# Substitutions in a nanobody against synaptotagmin

Target, synaptotagmin: MVVMVEMQVILEVEVQEKLGDICFSLRYVPTAGKLTVVILEAKNLKKMDVGGLSDPYVKIHLMQNGKRLKKKKTTIKKNTLNPYYNESFSFEVPFEQIQKVQVVVTVLDYDKIGKNDAIGKVFVGYNSTGAELRHWSDMLANPRRPIAQWHTLQVEEEVDAMLAVKK

Starting nanobody (both chains numbered sequentially): QVQLAESGGGLVQPGGSLRLSCSASGGTDDLIKEGWYRQAPGKQRELVASIIVSGRSTTNYADSVKGRFTISRDNVEKRVYLEMNNLKPEDTAVYYCNALDVDDQYWGQGTQVTVSS

The predicted pose of the binder on its target:
Amino acid sequence: MVVMVEMQVILEVEVQEKLGDICFSLRYVPTAGKLTVVILEAKNLKKMDVGGLSDPYVKIHLMQNGKRLKKKKTTIKKNTLNPYYNESFSFEVPFEQIQKVQVVVTVLDYDKIGKNDAIGKVFVGYNSTGAELRHWSDMLANPRRPIAQWHTLQVEEEVDAMLAVKK
Amino acid sequence: QVQLAESGGGLVQPGGSLRLSCSASGGTDDLIKEGWYRQAPGKQRELVASIIVSGRSTTNYADSVKGRFTISRDNVEKRVYLEMNNLKPEDTAVYYCNALDVDDQYWGQGTQVTVSS
Repeated sequence: MVVMVEMQVILEVEVQEKLGDICFSLRYVPTAGKLTVVILEAKNLKKMDVGGLSDPYVKIHLMQNGKRLKKKKTTIKKNTLNPYYNESFSFEVPFEQIQKVQVVVTVLDYDKIGKNDAIGKVFVGYNSTGAELRHWSDMLANPRRPIAQWHTLQVEEEVDAMLAVKK
Repeated sequence: QVQLAESGGGLVQPGGSLRLSCSASGGTDDLIKEGWYRQAPGKQRELVASIIVSGRSTTNYADSVKGRFTISRDNVEKRVYLEMNNLKPEDTAVYYCNALDVDDQYWGQGTQVTVSS
């Protein structure tokens, strides 16, 4: 019984599978209140079931207290599951606010006809955990230096639930 | 500011090997990522391999070169290598060294790699 349950959990994780990975850098300059995100690349993006390969782009939201303060987006890369962006985005975040914000990174598939579907999502900053928190902490511990890290994309609905938790 | 110089290109038979080298000079302390791109005649420039230089060092490869090419970096000498093995005619291109920081991308002049019998 116990062994069967452990085997089942392992198989379900492998089947539910990877939405892909995204690499971005974070830099904070405390004296200027300047937060810079460079969207570097994504890889192994999940192919959406509807109608062929993805045209991925990345949205970056600066969030605080459940409110979207700023939105930025990359260019669209056509017909690829492994896009290369190398695109830089800066936000003004005063030092007294840096511990209260979240940077939400969403990879979307562009659809000219309908709404663009999220392939996957991740956030760093307030209330983040694991590798995402480690990246934020590394950024803060290394002021004025860009720190890059790969992140595993998560299901949008699960990330949105985490973002809705008030503290 | 950052200046890149490639070397190591040339003519090689299919199945052969080459090692490309790229030196970086100037304001290199703020680099995030370095890599190799290639451009074949009539095609767009495409990524071949990349290496993260700021933060956790990781590599990434185009699917067409995985298992045949290896990127590496000498962090002391600020030199990036591309070891190319089992070369195919499809690998024929001008290979460009690339580096980026938070503000800009930098490119070398390119080195020709020709794979022909």

All structures and binding changes here came from computational prediction of each variant's interface, not from measurement.

## I32F

I32F ranked far lower than the starting design, the initial baseline. The binder's Ile32, in CDR1, had rested against target Ser25, Val38, Leu40 and Pro146. With phenylalanine, the complex could not be modelled reliably, so the larger ring may have fitted poorly among its neighbours in this design.

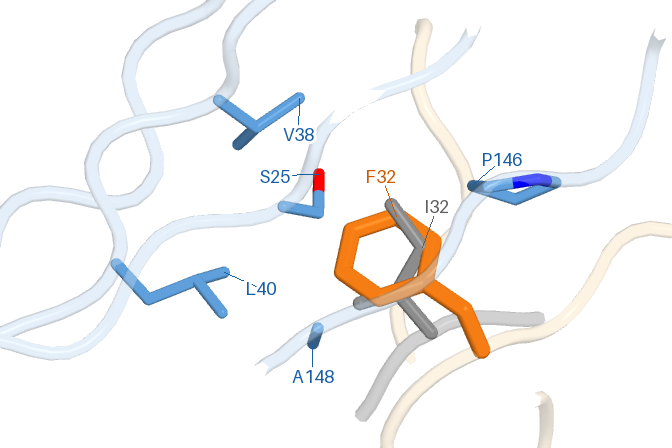
I32F near target Ser25, Val38, Leu40 and Pro146, with the old side chain gray, the new one orange and target residues blue. Dashes in these pictures mark polar contacts in a single prediction; the text follows the consensus of the predictions, so the two can differ.

## I52Y, S54T and G55R

The predicted effect of I52Y, S54T and G55R, all in CDR2, was strongly negative. The binder's Tyr52 kept the contact with target Cys23, reached Leu40 and hydrogen-bonded to Glu41, while its Arg55 formed a salt bridge with target Asp138.

However, binder Thr54 lacked serine's hydrogen bonds to the target backbone at Pro146 and Ala148, and binder Lys33 lost its salt bridge to target Glu41. The new contacts apparently did not compensate.

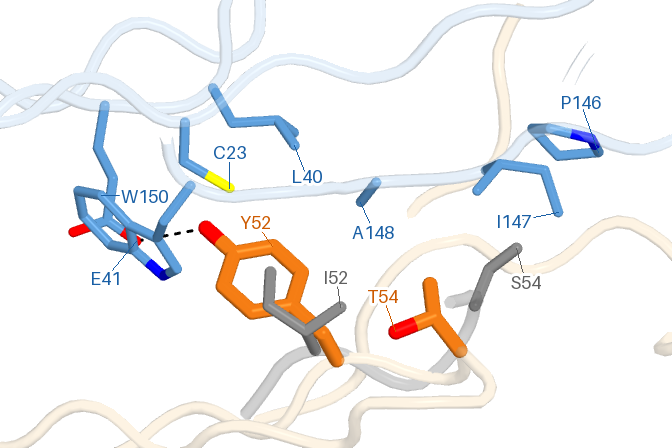
I52Y and S54T near target Cys23, Leu40, Glu41, Pro146 and Ala148.

## R56S

R56S came out far ahead in the prediction and became the baseline. Both arginine and serine at this CDR2 position only grazed target Ala148. The gains lay elsewhere: binder Lys33 met target Leu40, binder Arg45 made a backbone hydrogen bond to target Tyr84, and binder Gln105 touched target Asn86. Removing a long, charged side chain may have let the nanobody settle better.

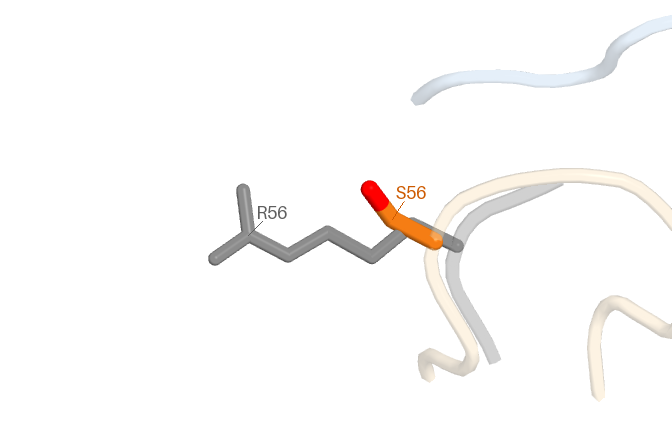
R56S, with no target residue close enough to draw.

## I32F, K33Y and S57D

Together, I32F, K33Y and S57D ranked higher, and all were carried into the new baseline. The binder's Phe32 lay against target Ser25, Leu40 and Pro146, though not Val38. Its Tyr33 kept the contact with target Leu40 and hydrogen-bonded to Glu41, replacing lysine's salt bridge there and giving up a hydrogen bond to Asn86. Binder position 57 had no lasting contact before or after.

Tyrosine's ring and hydroxyl plausibly suit a leucine next to a glutamate. No substitution can take sole credit, but I32F evidently depended on its context.

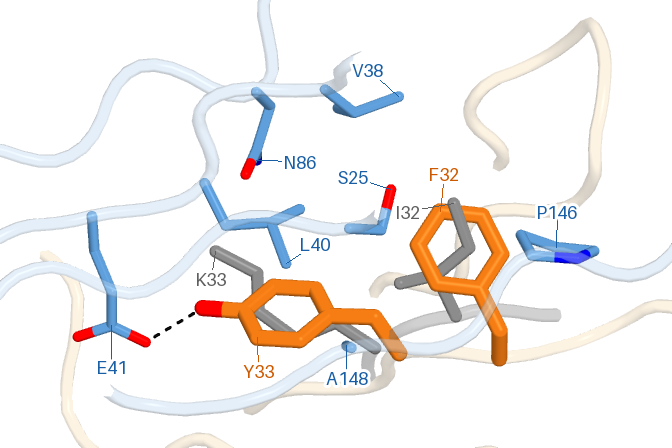
I32F and K33Y near target Ser25, Leu40, Glu41, Asn86 and Pro146.

## S54P, G55V and N98D

S54P, G55V and N98D were predicted to impair binding severely, and no dependable complex emerged. Proline has neither a hydroxyl nor a backbone NH, so it could have disrupted binder Ser54's bonds to target Pro146 and Ala148. Valine may also have stiffened CDR2, while binder Asn98, in CDR3, had only brushed target Asn86.

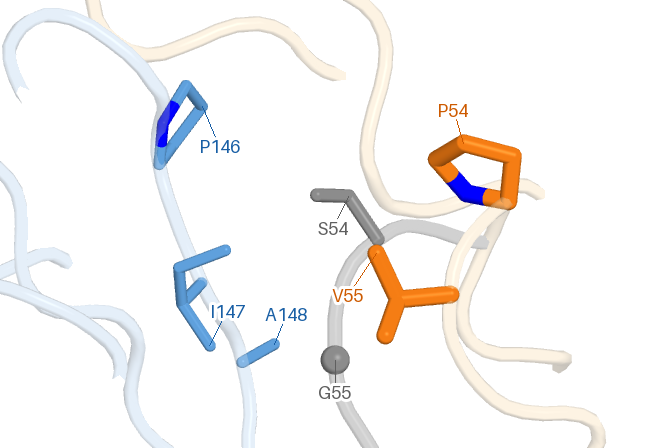
S54P and G55V, laid onto the baseline pose, near target Pro146, Ile147 and Ala148.

## Y33R, S50N and S54T

The variant with Y33R, S50N and S54T fell far behind in the prediction, and its placement was uncertain. The binder's Tyr33 and Ser50 had both hydrogen-bonded to target Glu41, and its Ser54 to the target backbone. The replacements were polar too, but their different shapes may have misaligned these bonds.

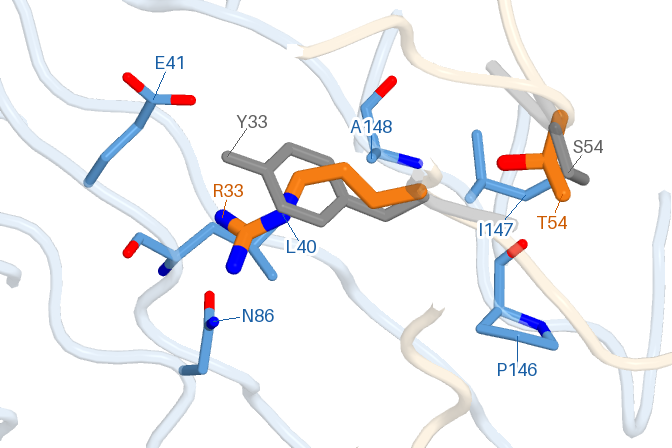
Y33R and S54T, laid onto the baseline pose, near target Leu40, Glu41, Pro146 and Ala148.

## F32Y, I52V and S54K

Combining F32Y, I52V and S54K ranked much lower. The binder's Tyr32 traded target Leu40 for Ala148, its shorter Val52 lost target Cys23, and its Lys54 no longer bonded to the target backbone. Framework contacts also rearranged, suggesting that the whole nanobody had shifted.

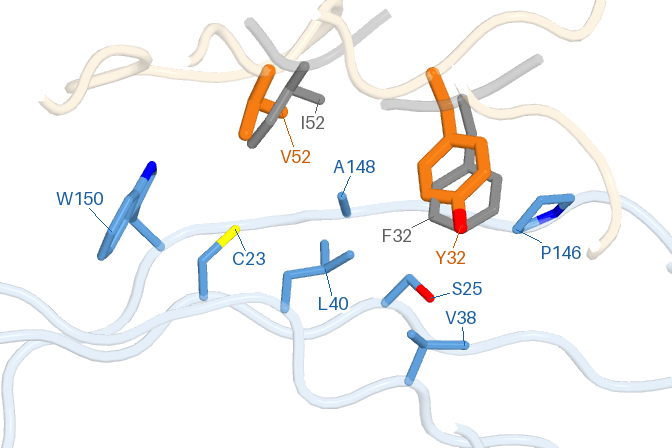
F32Y and I52V near target Cys23, Ser25, Leu40, Pro146 and Ala148.

## I52M, S54T and S56N

For I52M, S54T and S56N, the predicted effect was sharply negative, with no trustworthy binding arrangement. The binder's Ile52 had sat against target Cys23 and Ala148, and flexible methionine may have filled that space less well. Changes at the hydrogen-bonding position 54 or the peripheral position 56 could also have contributed.

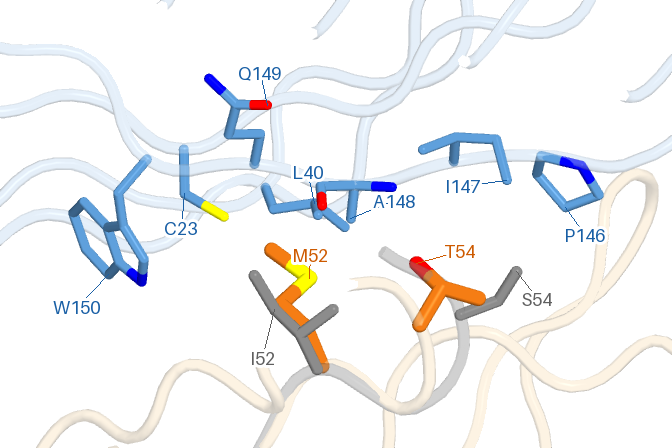
I52M and S54T, laid onto the baseline pose, near target Cys23, Pro146 and Ala148.

## S50V

S50V alone ranked far lower and left the complex poorly defined. The binder's Ser50, in CDR2, had hydrogen-bonded to target Glu41. Valine's side chain cannot do so, and probably placed hydrocarbon beside a carboxylate that needed a polar partner.

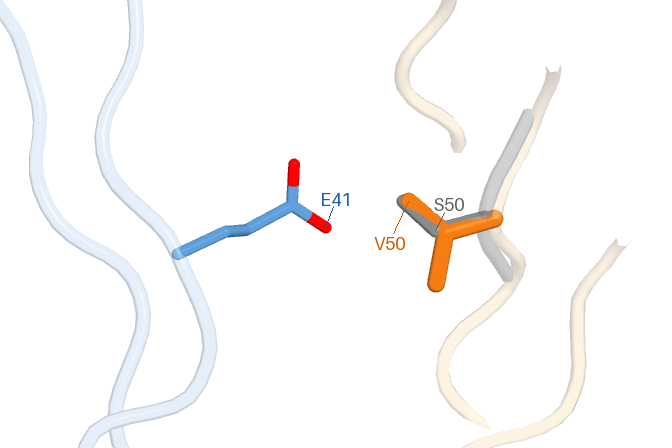
S50V, laid onto the baseline pose, near target Glu41.

## F32I, E34M and L100I

F32I, E34M and L100I came out far behind in the prediction. The binder's Ile32 exchanged target Leu40 for Ala148, while its Ile100, in CDR3, kept target Asn86 and picked up Leu40. Binder position 34 made no consistent contact either way. These modest shifts did not explain so large a drop.

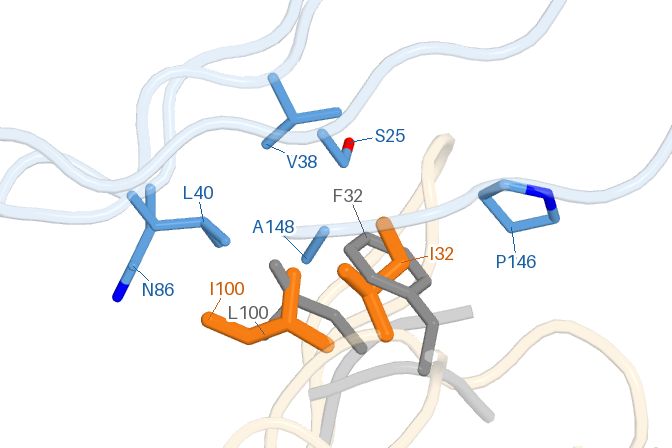
F32I and L100I near target Ser25, Leu40, Asn86, Pro146 and Ala148.

## Y33R

On its own, Y33R was predicted to impair binding greatly, and the nanobody could not be placed with confidence. Arginine could in principle pair with target Glu41, but charge seemed a poor substitute for a tyrosine that both bonded to Glu41 and covered Leu40.

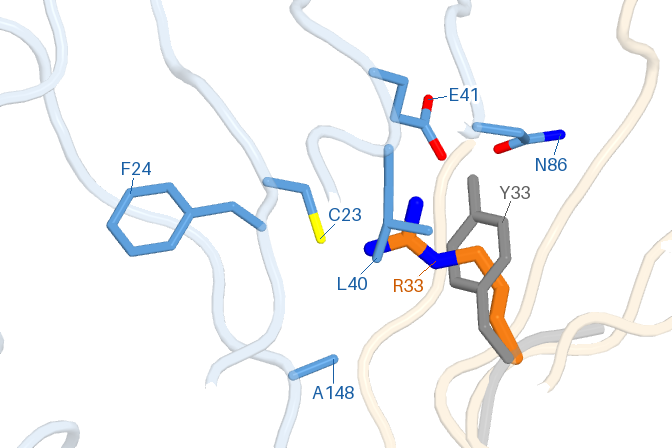
Y33R, laid onto the baseline pose, near target Leu40, Glu41 and Asn86.

## Q105H

The predicted effect of Q105H was heavily negative, and the resulting structure was uncertain. In the baseline, binder Gln105, in CDR3, hydrogen-bonded to target Asn86. Histidine can also hydrogen-bond, but its rigid ring may not have reproduced the reach and angle of glutamine's amide.

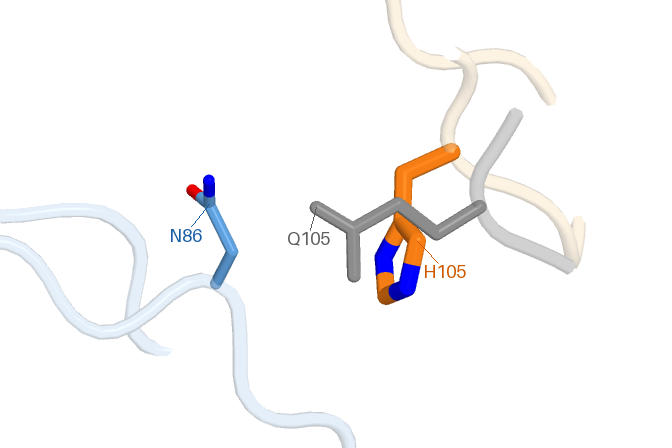
Q105H near target Asn86.

## D30G, F32W and G55Y

With D30G, F32W and G55Y, the design ranked far lower and had no well-defined position on the target. Binder Asp30 had only skimmed target Pro146, and binder Gly55 had skimmed target Ile147 and Ala148. Tryptophan may have crowded the patch that binder Phe32 occupied, or altering glycines may have reshaped the loops.

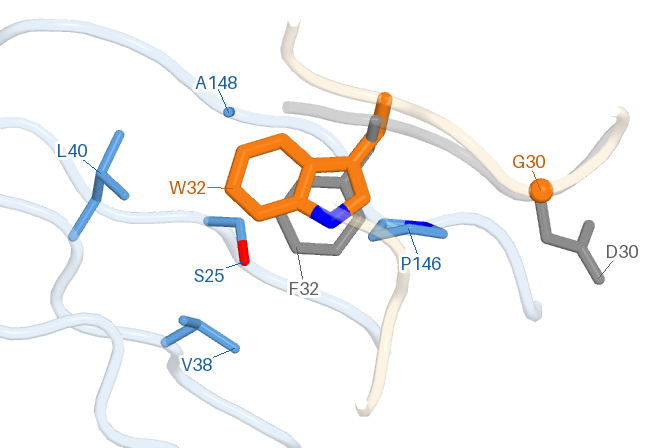
F32W and D30G near target Ser25, Val38, Leu40 and Pro146.

## Y33K

The reversion Y33K landed far behind in the prediction, without a reliable complex. Binder Lys33 had formed a salt bridge with target Glu41 when its neighbour was Ile32. Yet both variants pairing it with Phe32 fared poorly, suggesting that the binder's Phe32 relied on Tyr33 beside it.

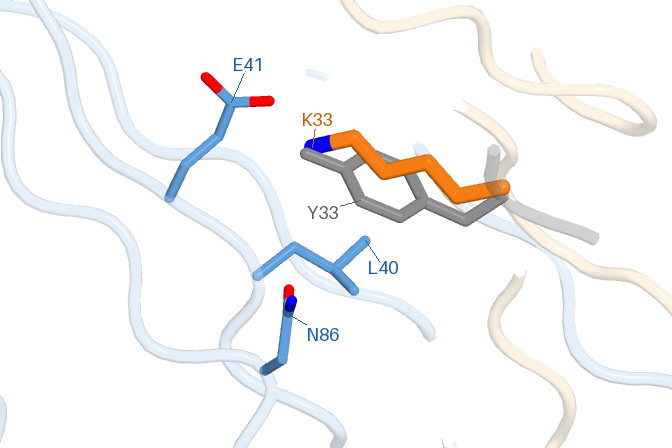
Y33K, laid onto the baseline pose, near target Leu40, Glu41 and Asn86.

## F32I, S54Y and L100A

F32I, S54Y and L100A were together predicted to impair binding substantially. The binder's Ile32 swapped target Ser25 for Val38, its Tyr54 engaged target Arg145 instead of the backbone at Pro146 and Ala148, and its small Ala100 scarcely reached target Asn86. Framework contacts with target Tyr84 and Asn86 also disappeared, possibly adding to the cost.

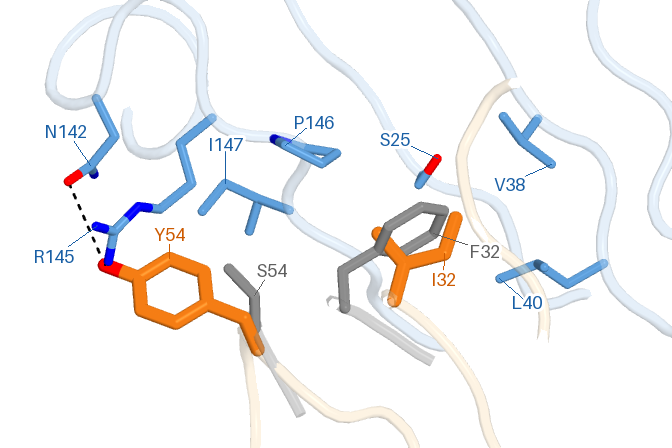
F32I and S54Y near target Ser25, Val38, Leu40, Arg145 and Pro146.

## L100M

L100M ranked about level with the baseline and was not kept. Like leucine, the binder's Met100 leaned against target Asn86, and binder Phe32 gained a contact with target Val38. A nonpolar side chain of similar size apparently served equally well.

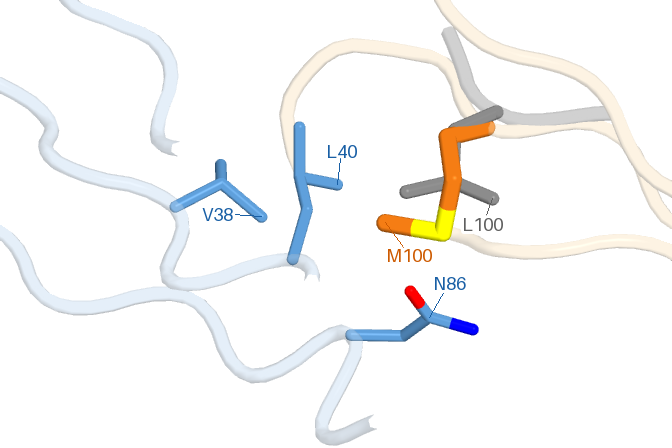
L100M near target Val38, Leu40 and Asn86.

## Y33H

Y33H ranked much lower, and the prediction settled on no clear arrangement. Histidine kept an aromatic ring at binder position 33, but was probably too short or too polar to cover target Leu40 and reach Glu41 as tyrosine had.

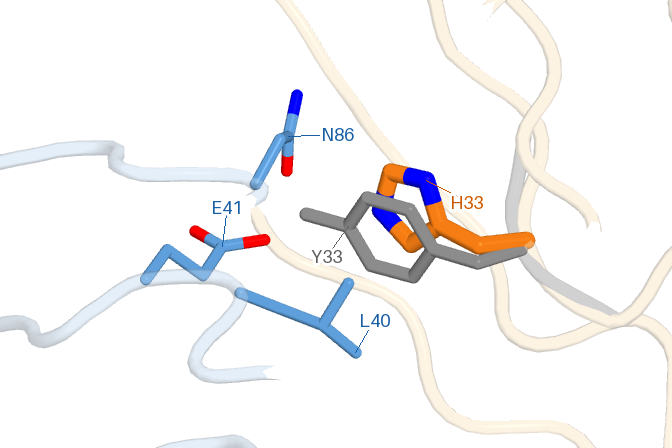
Y33H, laid onto the baseline pose, near target Leu40, Glu41 and Asn86.

## The final design

The best design carried I32F, K33Y, R56S and S57D. It ranked far higher than the start, with a confidently predicted interface.

Final sequence: QVQLAESGGGLVQPGGSLRLSCSASGGTDDLFYEGWYRQAPGKQRELVASIIVSGSDTTNYADSVKGRFTISRDNVEKRVYLEMNNLKPEDTAVYYCNALDVDDQYWGQGTQVTVSS

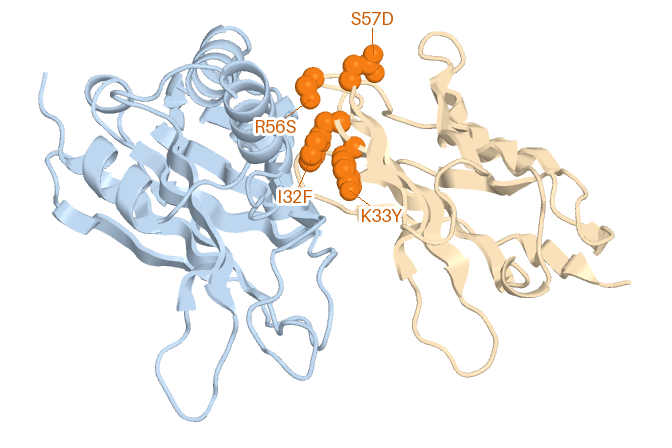
The final complex, with the target pale blue, the binder pale orange and side chains that differ from the start as orange spheres.

## What this target wants from a binder

The predictions favored adjacent aromatic residues in CDR1: Phe32 against target Ser25, Leu40 and Pro146, and Tyr33 spanning target Leu40 and Glu41. They favored hydrogen-bond donors around target Glu41, supplied by binder Tyr33, Ser50 and Asn60.

In CDR2, the preferred design had Ile52 against target Cys23 and Ala148, Thr58 against target Trp150, and a small Ser54 bonded to the target backbone. Every variant replacing binder Ile52, Ser54 or Gly55 ranked far lower, although none changed these singly. At binder position 56, serine was strongly favored over arginine.

The binder's framework residues Tyr37, Arg45 and Leu47 held target Tyr84, and its Val102 met target Arg27 and Pro146. Beside target Asn86, the predictions favored glutamine at binder position 105 and accepted leucine or methionine at 100.

The binder changes they argued against most clearly were valine at 50, histidine at 105, and arginine, lysine or histidine at 33 next to Phe32.